Nanobody replacements against Ribonuclease 3

The target is the RNase III domain of Ribonuclease 3 from Chloroflexus aurantiacus.

Target sequence: LAELERAIGITFRDRTLLQTAFMHRSLFNEQPHLLNHLTDNERLEFLGDSVLHFVTTTWLFETFPDQDEATLTNWRAALVSTKGLAECAAQFNLGQYAYLSRGEDNPGGRSRQKLLADLFEALVGAIYLDQG

Starting nanobody, numbered sequentially rather than by an antibody scheme: EVKLVESGGGLVQPGGSLRLSCAASGFIFFFAAMGWYRQTPGKQRDLVADIFLEEPLKYGDSVKGRFTISRDNTKNTVYLQMNSLKPEDTAVYYCAAKGGLFGYGDYWGQGTQVTVSS

In silico complex, binder last:
Amino acid sequence: LAELERAIGITFRDRTLLQTAFMHRSLFNEQPHLLNHLTDNERLEFLGDSVLHFVTTTWLFETFPDQDEATLTNWRAALVSTKGLAECAAQFNLGQYAYLSRGEDNPGGRSRQKLLADLFEALVGAIYLDQG
Amino acid sequence: EVKLVESGGGLVQPGGSLRLSCAASGFIFFFAAMGWYRQTPGKQRDLVADIFLEEPLKYGDSVKGRFTISRDNTKNTVYLQMNSLKPEDTAVYYCAAKGGLFGYGDYWGQGTQVTVSS
Repeated sequence: LAELERAIGITFRDRTLLQTAFMHRSLFNEQPHLLNHLTDNERLEFLGDSVLHFVTTTWLFETFPDQDEATLTNWRAALVSTKGLAECAAQFNLGQYAYLSRGEDNPGGRSRQKLLADLFEALVGAIYLDQG
Repeated sequence: EVKLVESGGGLVQPGGSLRLSCAASGFIFFFAAMGWYRQTPGKQRDLVADIFLEEPLKYGDSVKGRFTISRDNTKNTVYLQMNSLKPEDTAVYYCAAKGGLFGYGDYWGQGTQVTVSS
């Protein structure tokens, strides 16, 4: 995870948040007793989705002042789509840090678009909580 | 560190074609607006073409119909296909990235020379 912090240029104050972002639900479905000490990333994903929409909206508004609202709405949808977020996650190799069940950890599983997008949203949620 | 590296320039006869490439690194390419600009000595840099999310946004009036901007997000590369080249297209061509979603600012490559002469 230190490699990831260097790659994204952020040093977490609470590294538990960073670790939680990579705890896929499938791990806990396979091993429910891990919930005694760990938490899956779904709540971080929920938060990160909202943070991404806001940050993306702000960036589009400031960057493209000549574009109408309909265009900006369409571009925001593309940027925060499963495909768009998966491409971002792949550039940081986020799939390699995921904690998955054995069934999910199959050839190609760490590269699935939905997994990668969810990891990116969870990571954004963790960054927001740790950094503001 | 953000890097933009242009290639593909050179000497070409009028009516010829060139394809410029710009390899990008150090930022999230998918979220960046990318563009090509050109500059002749003593003049300001002029927009040639820009692109966002694989959608060309604007072409300079003098290059419409002759130049095509495109990008390949899997290779972090933006391209400029230049057809029907004229002596007036002679310039240094610069790749540029407008700041991405995560605050990367405006960045420029070192430029590649395109010379169109008989």

All structures and binding effects here come from computation, not measurement.

1. Q: The starting nanobody, our first baseline, has no reliable modelled placement on the target, so its contacts are unknown. Suppose someone swaps in F31Y+E55L+G100Y, one replacement in each binding loop (CDR1, CDR2 and CDR3). Is that a predicted upgrade for binding? A: No, more of a wash. The placement is still uncertain, and the baseline stays.

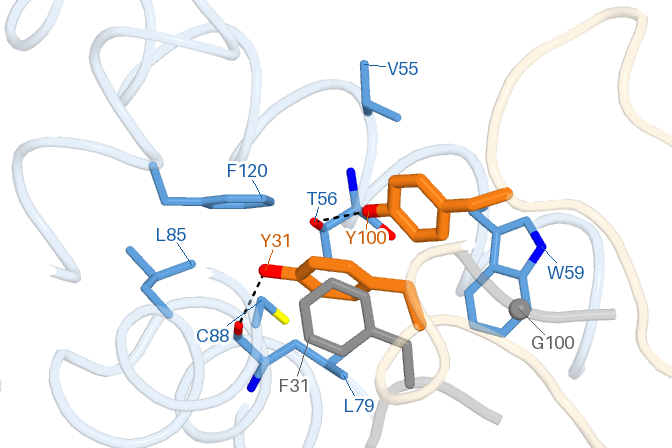
F31Y and G100Y with target Trp59, Leu79 and Phe120; close-ups show old side chains in gray, new ones in orange and target residues in blue. Throughout, dashed lines are the polar contacts of just the one model drawn; a bond that most other predictions lack is treated as absent in the text.

2. Q: If we swap in F30Y, adding a hydroxyl to a CDR1 ring, is the binder expected to hold on any differently? A: Not really; about the same as before. No clear binding position emerges, and the replacement is dropped.

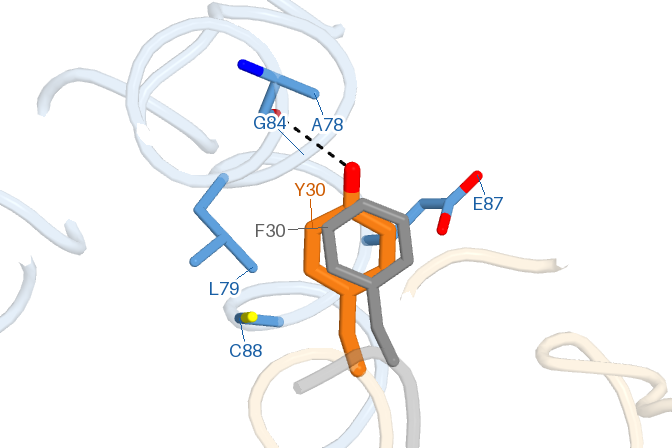
F30Y with target Leu79, Glu87 and Cys88.

3. Q: E55I trades an acidic CDR2 side chain for a branched hydrophobic one. Which word fits its predicted binding, stronger or weaker? A: Neither; it is as poor as the baseline. Removing this charge does not settle the nanobody on the target, and the baseline stands.

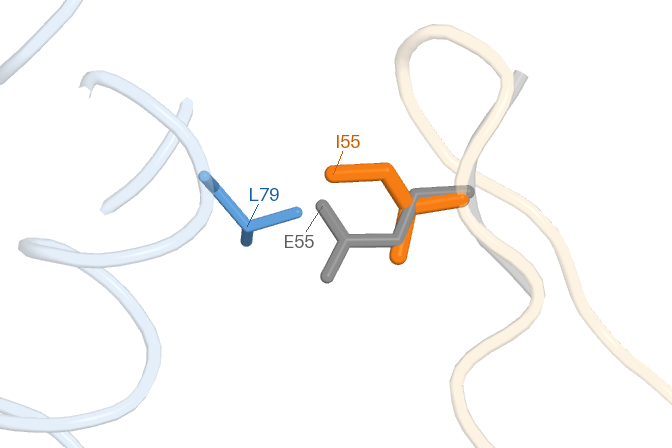
E55I with target Leu79, the old binder overlaid on the new pose.

4. Q: I28P+E54D+G100A puts a proline in CDR1, shortens an acid in CDR2 and adds a methyl in CDR3. Does this candidate retain less predicted affinity than the baseline? A: No, the two are equally poor. There is still no dependable interface to interpret, and none of the replacements is kept.

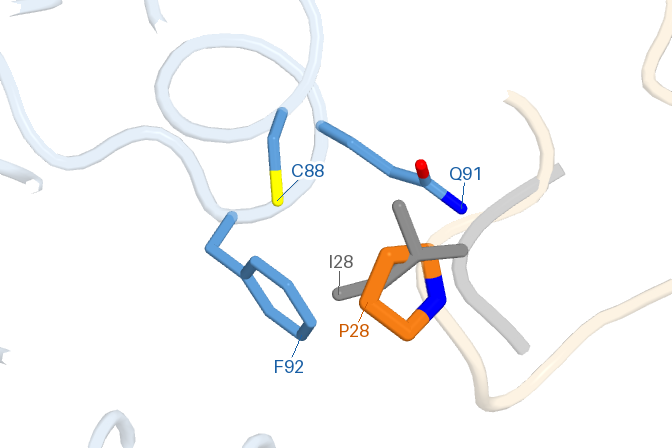
I28P with target Cys88, Gln91 and Phe92.

5. Q: Suppose someone swaps in F30N+F31V+L57M, removing two CDR1 rings and making a CDR2 side chain more flexible. Is that an upgrade in modelled binding? A: No, it fares just as poorly. Its position on the target is unresolved, so the starting design remains the baseline.

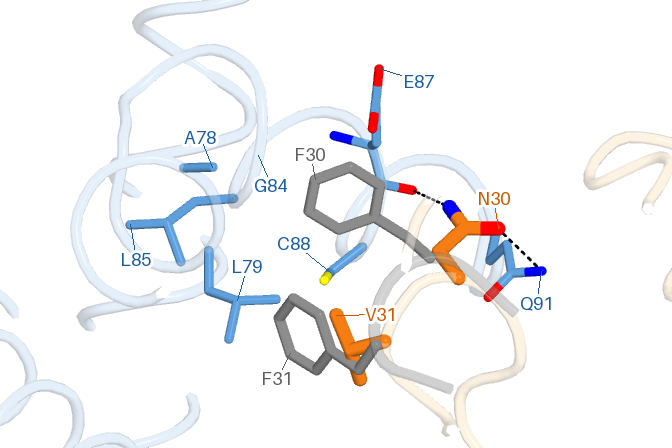
F30N and F31V with target Leu79, Leu85, Glu87 and Cys88.

6. Q: If we swap in E55M, placing an unbranched hydrophobic chain in CDR2, does the computed hold change? A: Not really; it is as poor as before. Like isoleucine here, methionine yields no trustworthy placement and is set aside.

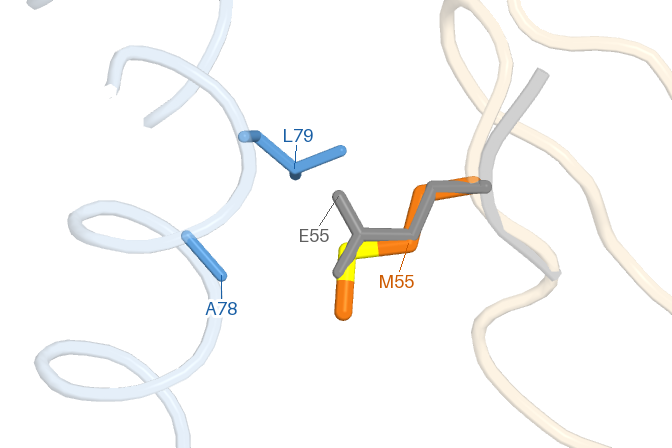
E55M with target Ala78 and Leu79, the old binder overlaid on the new pose.

7. Q: F31S replaces a CDR1 ring with a small polar side chain. Is predicted binding stronger or weaker? A: Stronger, and this candidate becomes the baseline. The nanobody now has a credible placement, although its Ser31 only grazes target Trp59 and Leu79. Those contacts hardly explain the gain; perhaps less bulk lets this particular set of loops settle.

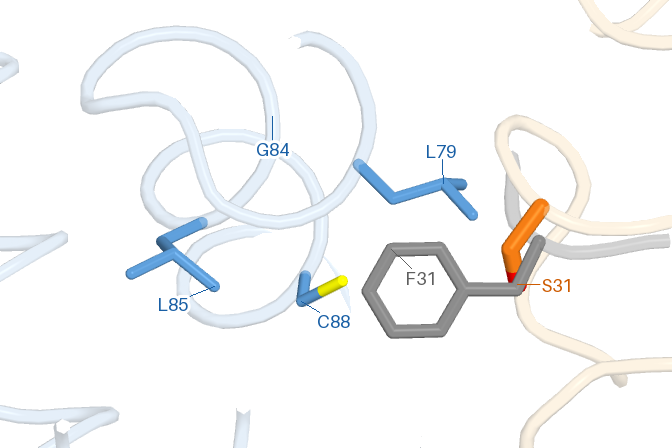
F31S with target Leu79, Gly84, Leu85 and Cys88.

8. Q: S31F+L101I+F102Y alters that lightly touching serine and two CDR3 residues. Binder Leu101 rests against target Val55, Thr56 and Trp59, and binder Phe102 against target Cys88 and Phe120. Does the candidate retain less predicted affinity than the baseline? A: Yes, far less, and it is discarded. The placement becomes uncertain again. Restoring Phe31 undoes the only change from the start and may be enough to explain this, but the CDR3 replacements cannot be judged separately.

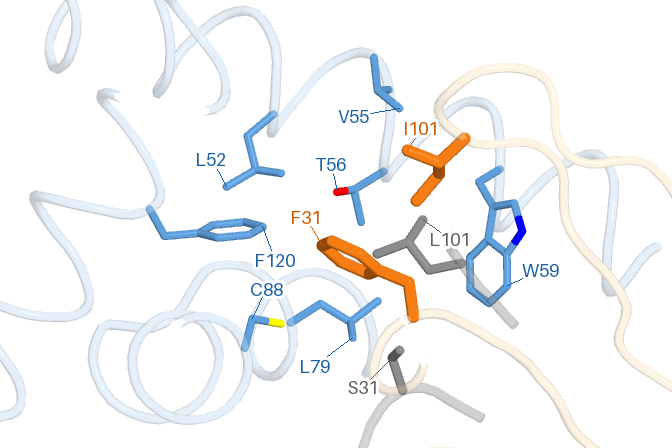
S31F and L101I with target Val55, Thr56, Trp59 and Leu79.

9. Q: Suppose someone swaps in A33L+F52L+G103R. Binder Ala33 in CDR1 and Gly103 in CDR3 have no steady contacts, while Phe52 in CDR2 lies against target Trp59, Leu60, Phe64, Trp75 and Leu79. Is this a predicted upgrade? A: Yes, an upgrade, and all three are carried forward. Binder Leu33 and Leu52 both meet target Trp59 and Phe64, with Leu52 also reaching Trp75. Binder Arg103 hydrogen-bonds to the backbone of target Ile8. Contacts shift elsewhere too: binder Ile28 leaves target Gln91 for Phe120, and the backbone of binder Phe29 bonds to that glutamine. Two leucines may fit the aromatic patch better than one ring, though this candidate isolates no single replacement.

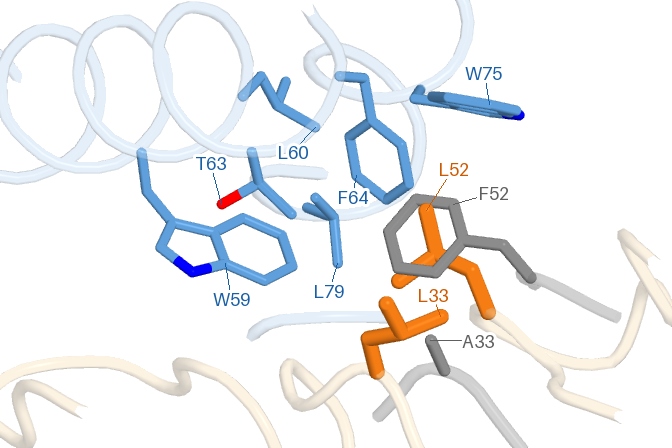
F52L and A33L with target Trp59, Phe64 and Trp75.

10. Q: If we swap in R103T, replacing the CDR3 arginine that bonds to the backbone of target Ile8, does the modelled hold change? A: Yes, the binder loses some hold, so Arg103 stays. Thr103 makes no steady contact, and binder Ile28, Phe29 and Leu33 lose their contacts with target Phe120, Gln91 and Trp59, respectively. Threonine is probably too short to reach the target loop, and new contacts with target Trp75 and Glu87 apparently do not compensate.

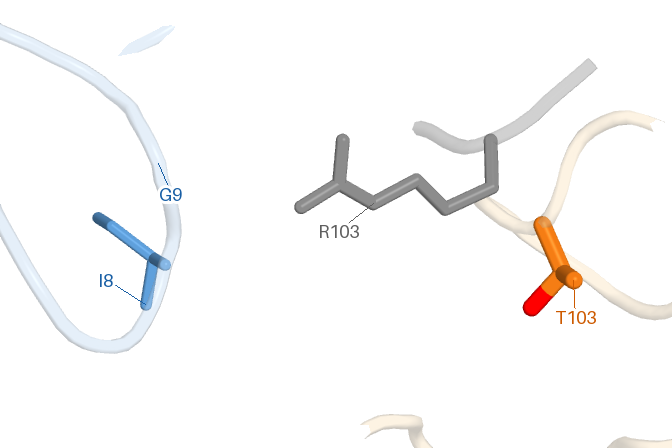
R103T with target Ile8 and Gly9.

11. Q: L52F restores the CDR2 ring where binder Leu52 touches target Trp59, Phe64 and Trp75. Pick the word for its predicted binding: stronger or weaker? A: Weaker, so leucine is kept. Phenylalanine touches those same residues plus target Leu60 and Leu79. However, the backbones of binder Phe27 and Phe29 lose their hydrogen bonds to target Gln91, and binder Ile28 leaves target Phe120. The larger side chain seems to gain local packing at the expense of how CDR1 sits.

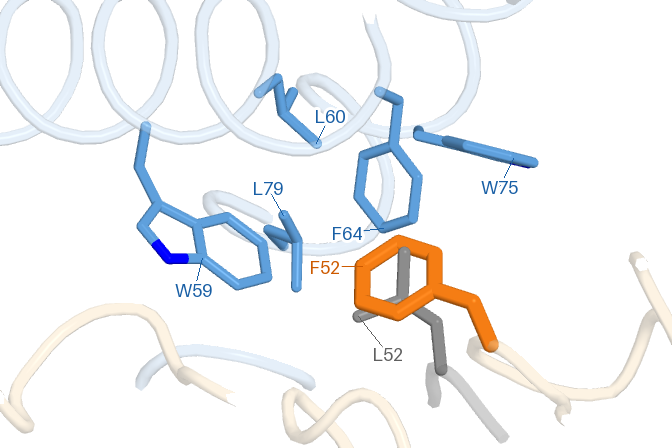
L52F with target Trp59, Leu60, Phe64, Trp75 and Leu79.

12. Q: G100A adds a methyl to a CDR3 glycine that only brushes target Trp59. Does it retain less computed affinity than the baseline? A: No, it holds more and becomes the baseline. Binder Ala100 presses against target Trp59, the backbone of binder Gly99 hydrogen-bonds to that tryptophan, and binder Lys98 meets target Thr63. The methyl probably fills a small gap and steadies the loop. Candidate 4 included it without benefit, so it may need an established interface.

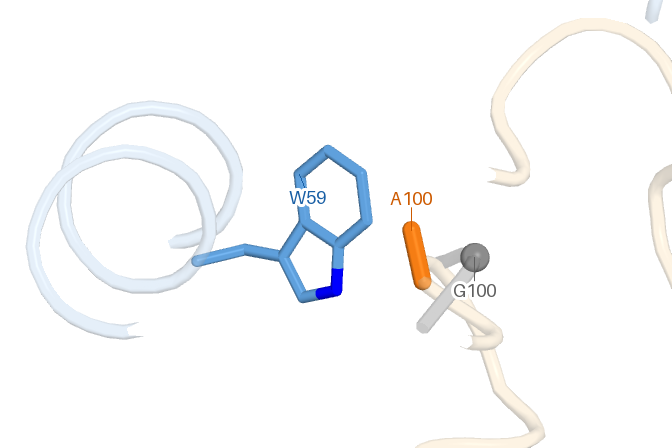
G100A with target Trp59.

13. Q: Suppose someone swaps in E55R, reversing the charge of the CDR2 glutamate that hydrogen-bonds to target Trp75. Is an upgrade in binding expected? A: No, a downgrade, and Glu55 stays. Arg55 only skims the tryptophan, binder Glu54 comes near the like-charged target Glu87, and binder Leu53 and Phe102 lose some packing. Glutamate can accept a hydrogen bond from a tryptophan ring NH, whereas arginine's side chain cannot, which likely contributes. The earlier hydrophobic replacements here lacked a reliable placement, so they do not test this idea.

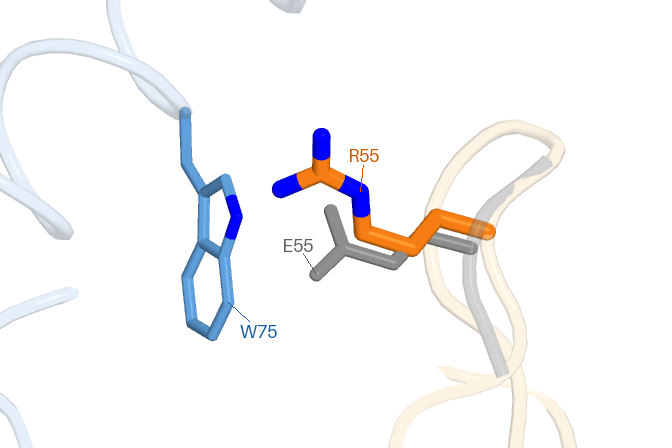
E55R with target Trp75.

14. Q: If we swap in I28P, where the CDR1 isoleucine nestles against target Cys88, Phe92 and Phe120, is the predicted hold any different? A: Not really; it is about the same, and the baseline stays. Pro28 keeps target Cys88 and Phe92 but misses Phe120, and binder Phe30 and Leu52 also shed contacts. Meanwhile, binder Glu1 gains hydrogen bonds to the backbone of target Ile8 and Gly9. The gains and losses may cancel.

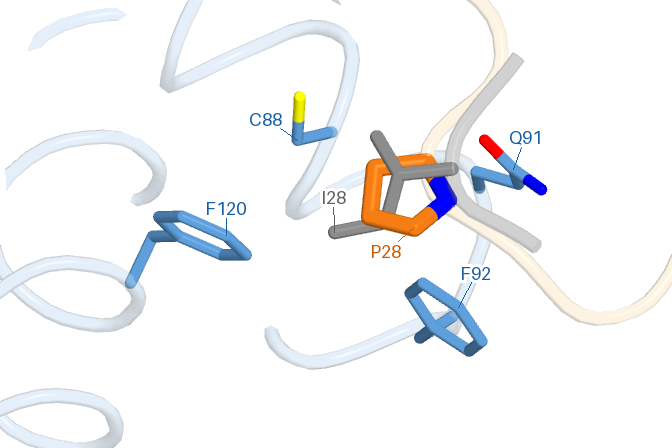
I28P with target Cys88, Gln91, Phe92 and Phe120.

15. Q: S31F returns a ring to CDR1, where serine makes only glancing contact with target Trp59 and Leu79. Is modelled binding stronger or weaker? A: Stronger, and the replacement is kept. Binder Phe31 lies against target Thr56, Leu79, Leu85 and Cys88, although binder Phe102 loses touch with target Phe120. Serine beats phenylalanine in the starting sequence, so the replacements adopted since then probably position the ring to fill this largely hydrophobic site.

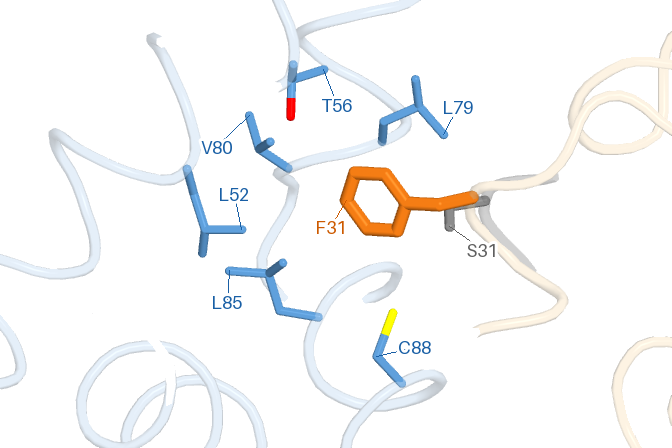
S31F with target Thr56, Leu79, Leu85 and Cys88.

The best design overall is candidate 15, which differs from the start by A33L+F52L+G100A+G103R. It is predicted to bind far better than the start, with moderate confidence in the modelled interface.

Final sequence: EVKLVESGGGLVQPGGSLRLSCAASGFIFFFALMGWYRQTPGKQRDLVADILLEEPLKYGDSVKGRFTISRDNTKNTVYLQMNSLKPEDTAVYYCAAKGALFRYGDYWGQGTQVTVSS

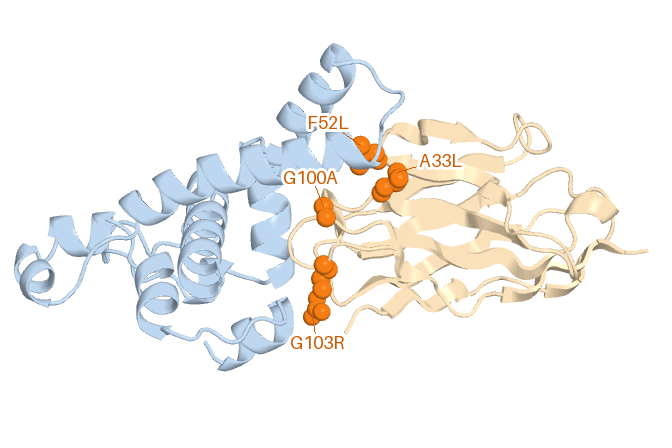
The final complex, with the target pale blue, the binder pale orange and side chains that differ from the start as orange spheres.

The predictions favor a binder that covers this target's hydrophobic helical surface with carefully sized side chains. In CDR1, Ile28, Phe30 and Phe31 surround target Cys88 and reach Leu79, Leu85, Phe92 and Phe120, with proline tolerated at binder position 28. Leucines at binder positions 33 and 52 suit the aromatic patch of target Trp59, Phe64 and Trp75. In CDR3, a small alanine at position 100 fits against target Trp59, while hydrophobic Leu101 and Phe102 reach target residues including Val55 and Ile127.

Among polar contacts, the predictions favor a hydrogen-bond acceptor at binder position 55 for target Trp75, and a CDR1 backbone within reach of target Gln91. They also prefer long arginine to threonine at binder position 103, although its bond to target Ile8 is not among the final contacts. They disfavor arginine at binder position 55 and phenylalanine at 52. A ring at position 31 is favored only after the other replacements are in place, so a residue rejected early can be worth retesting.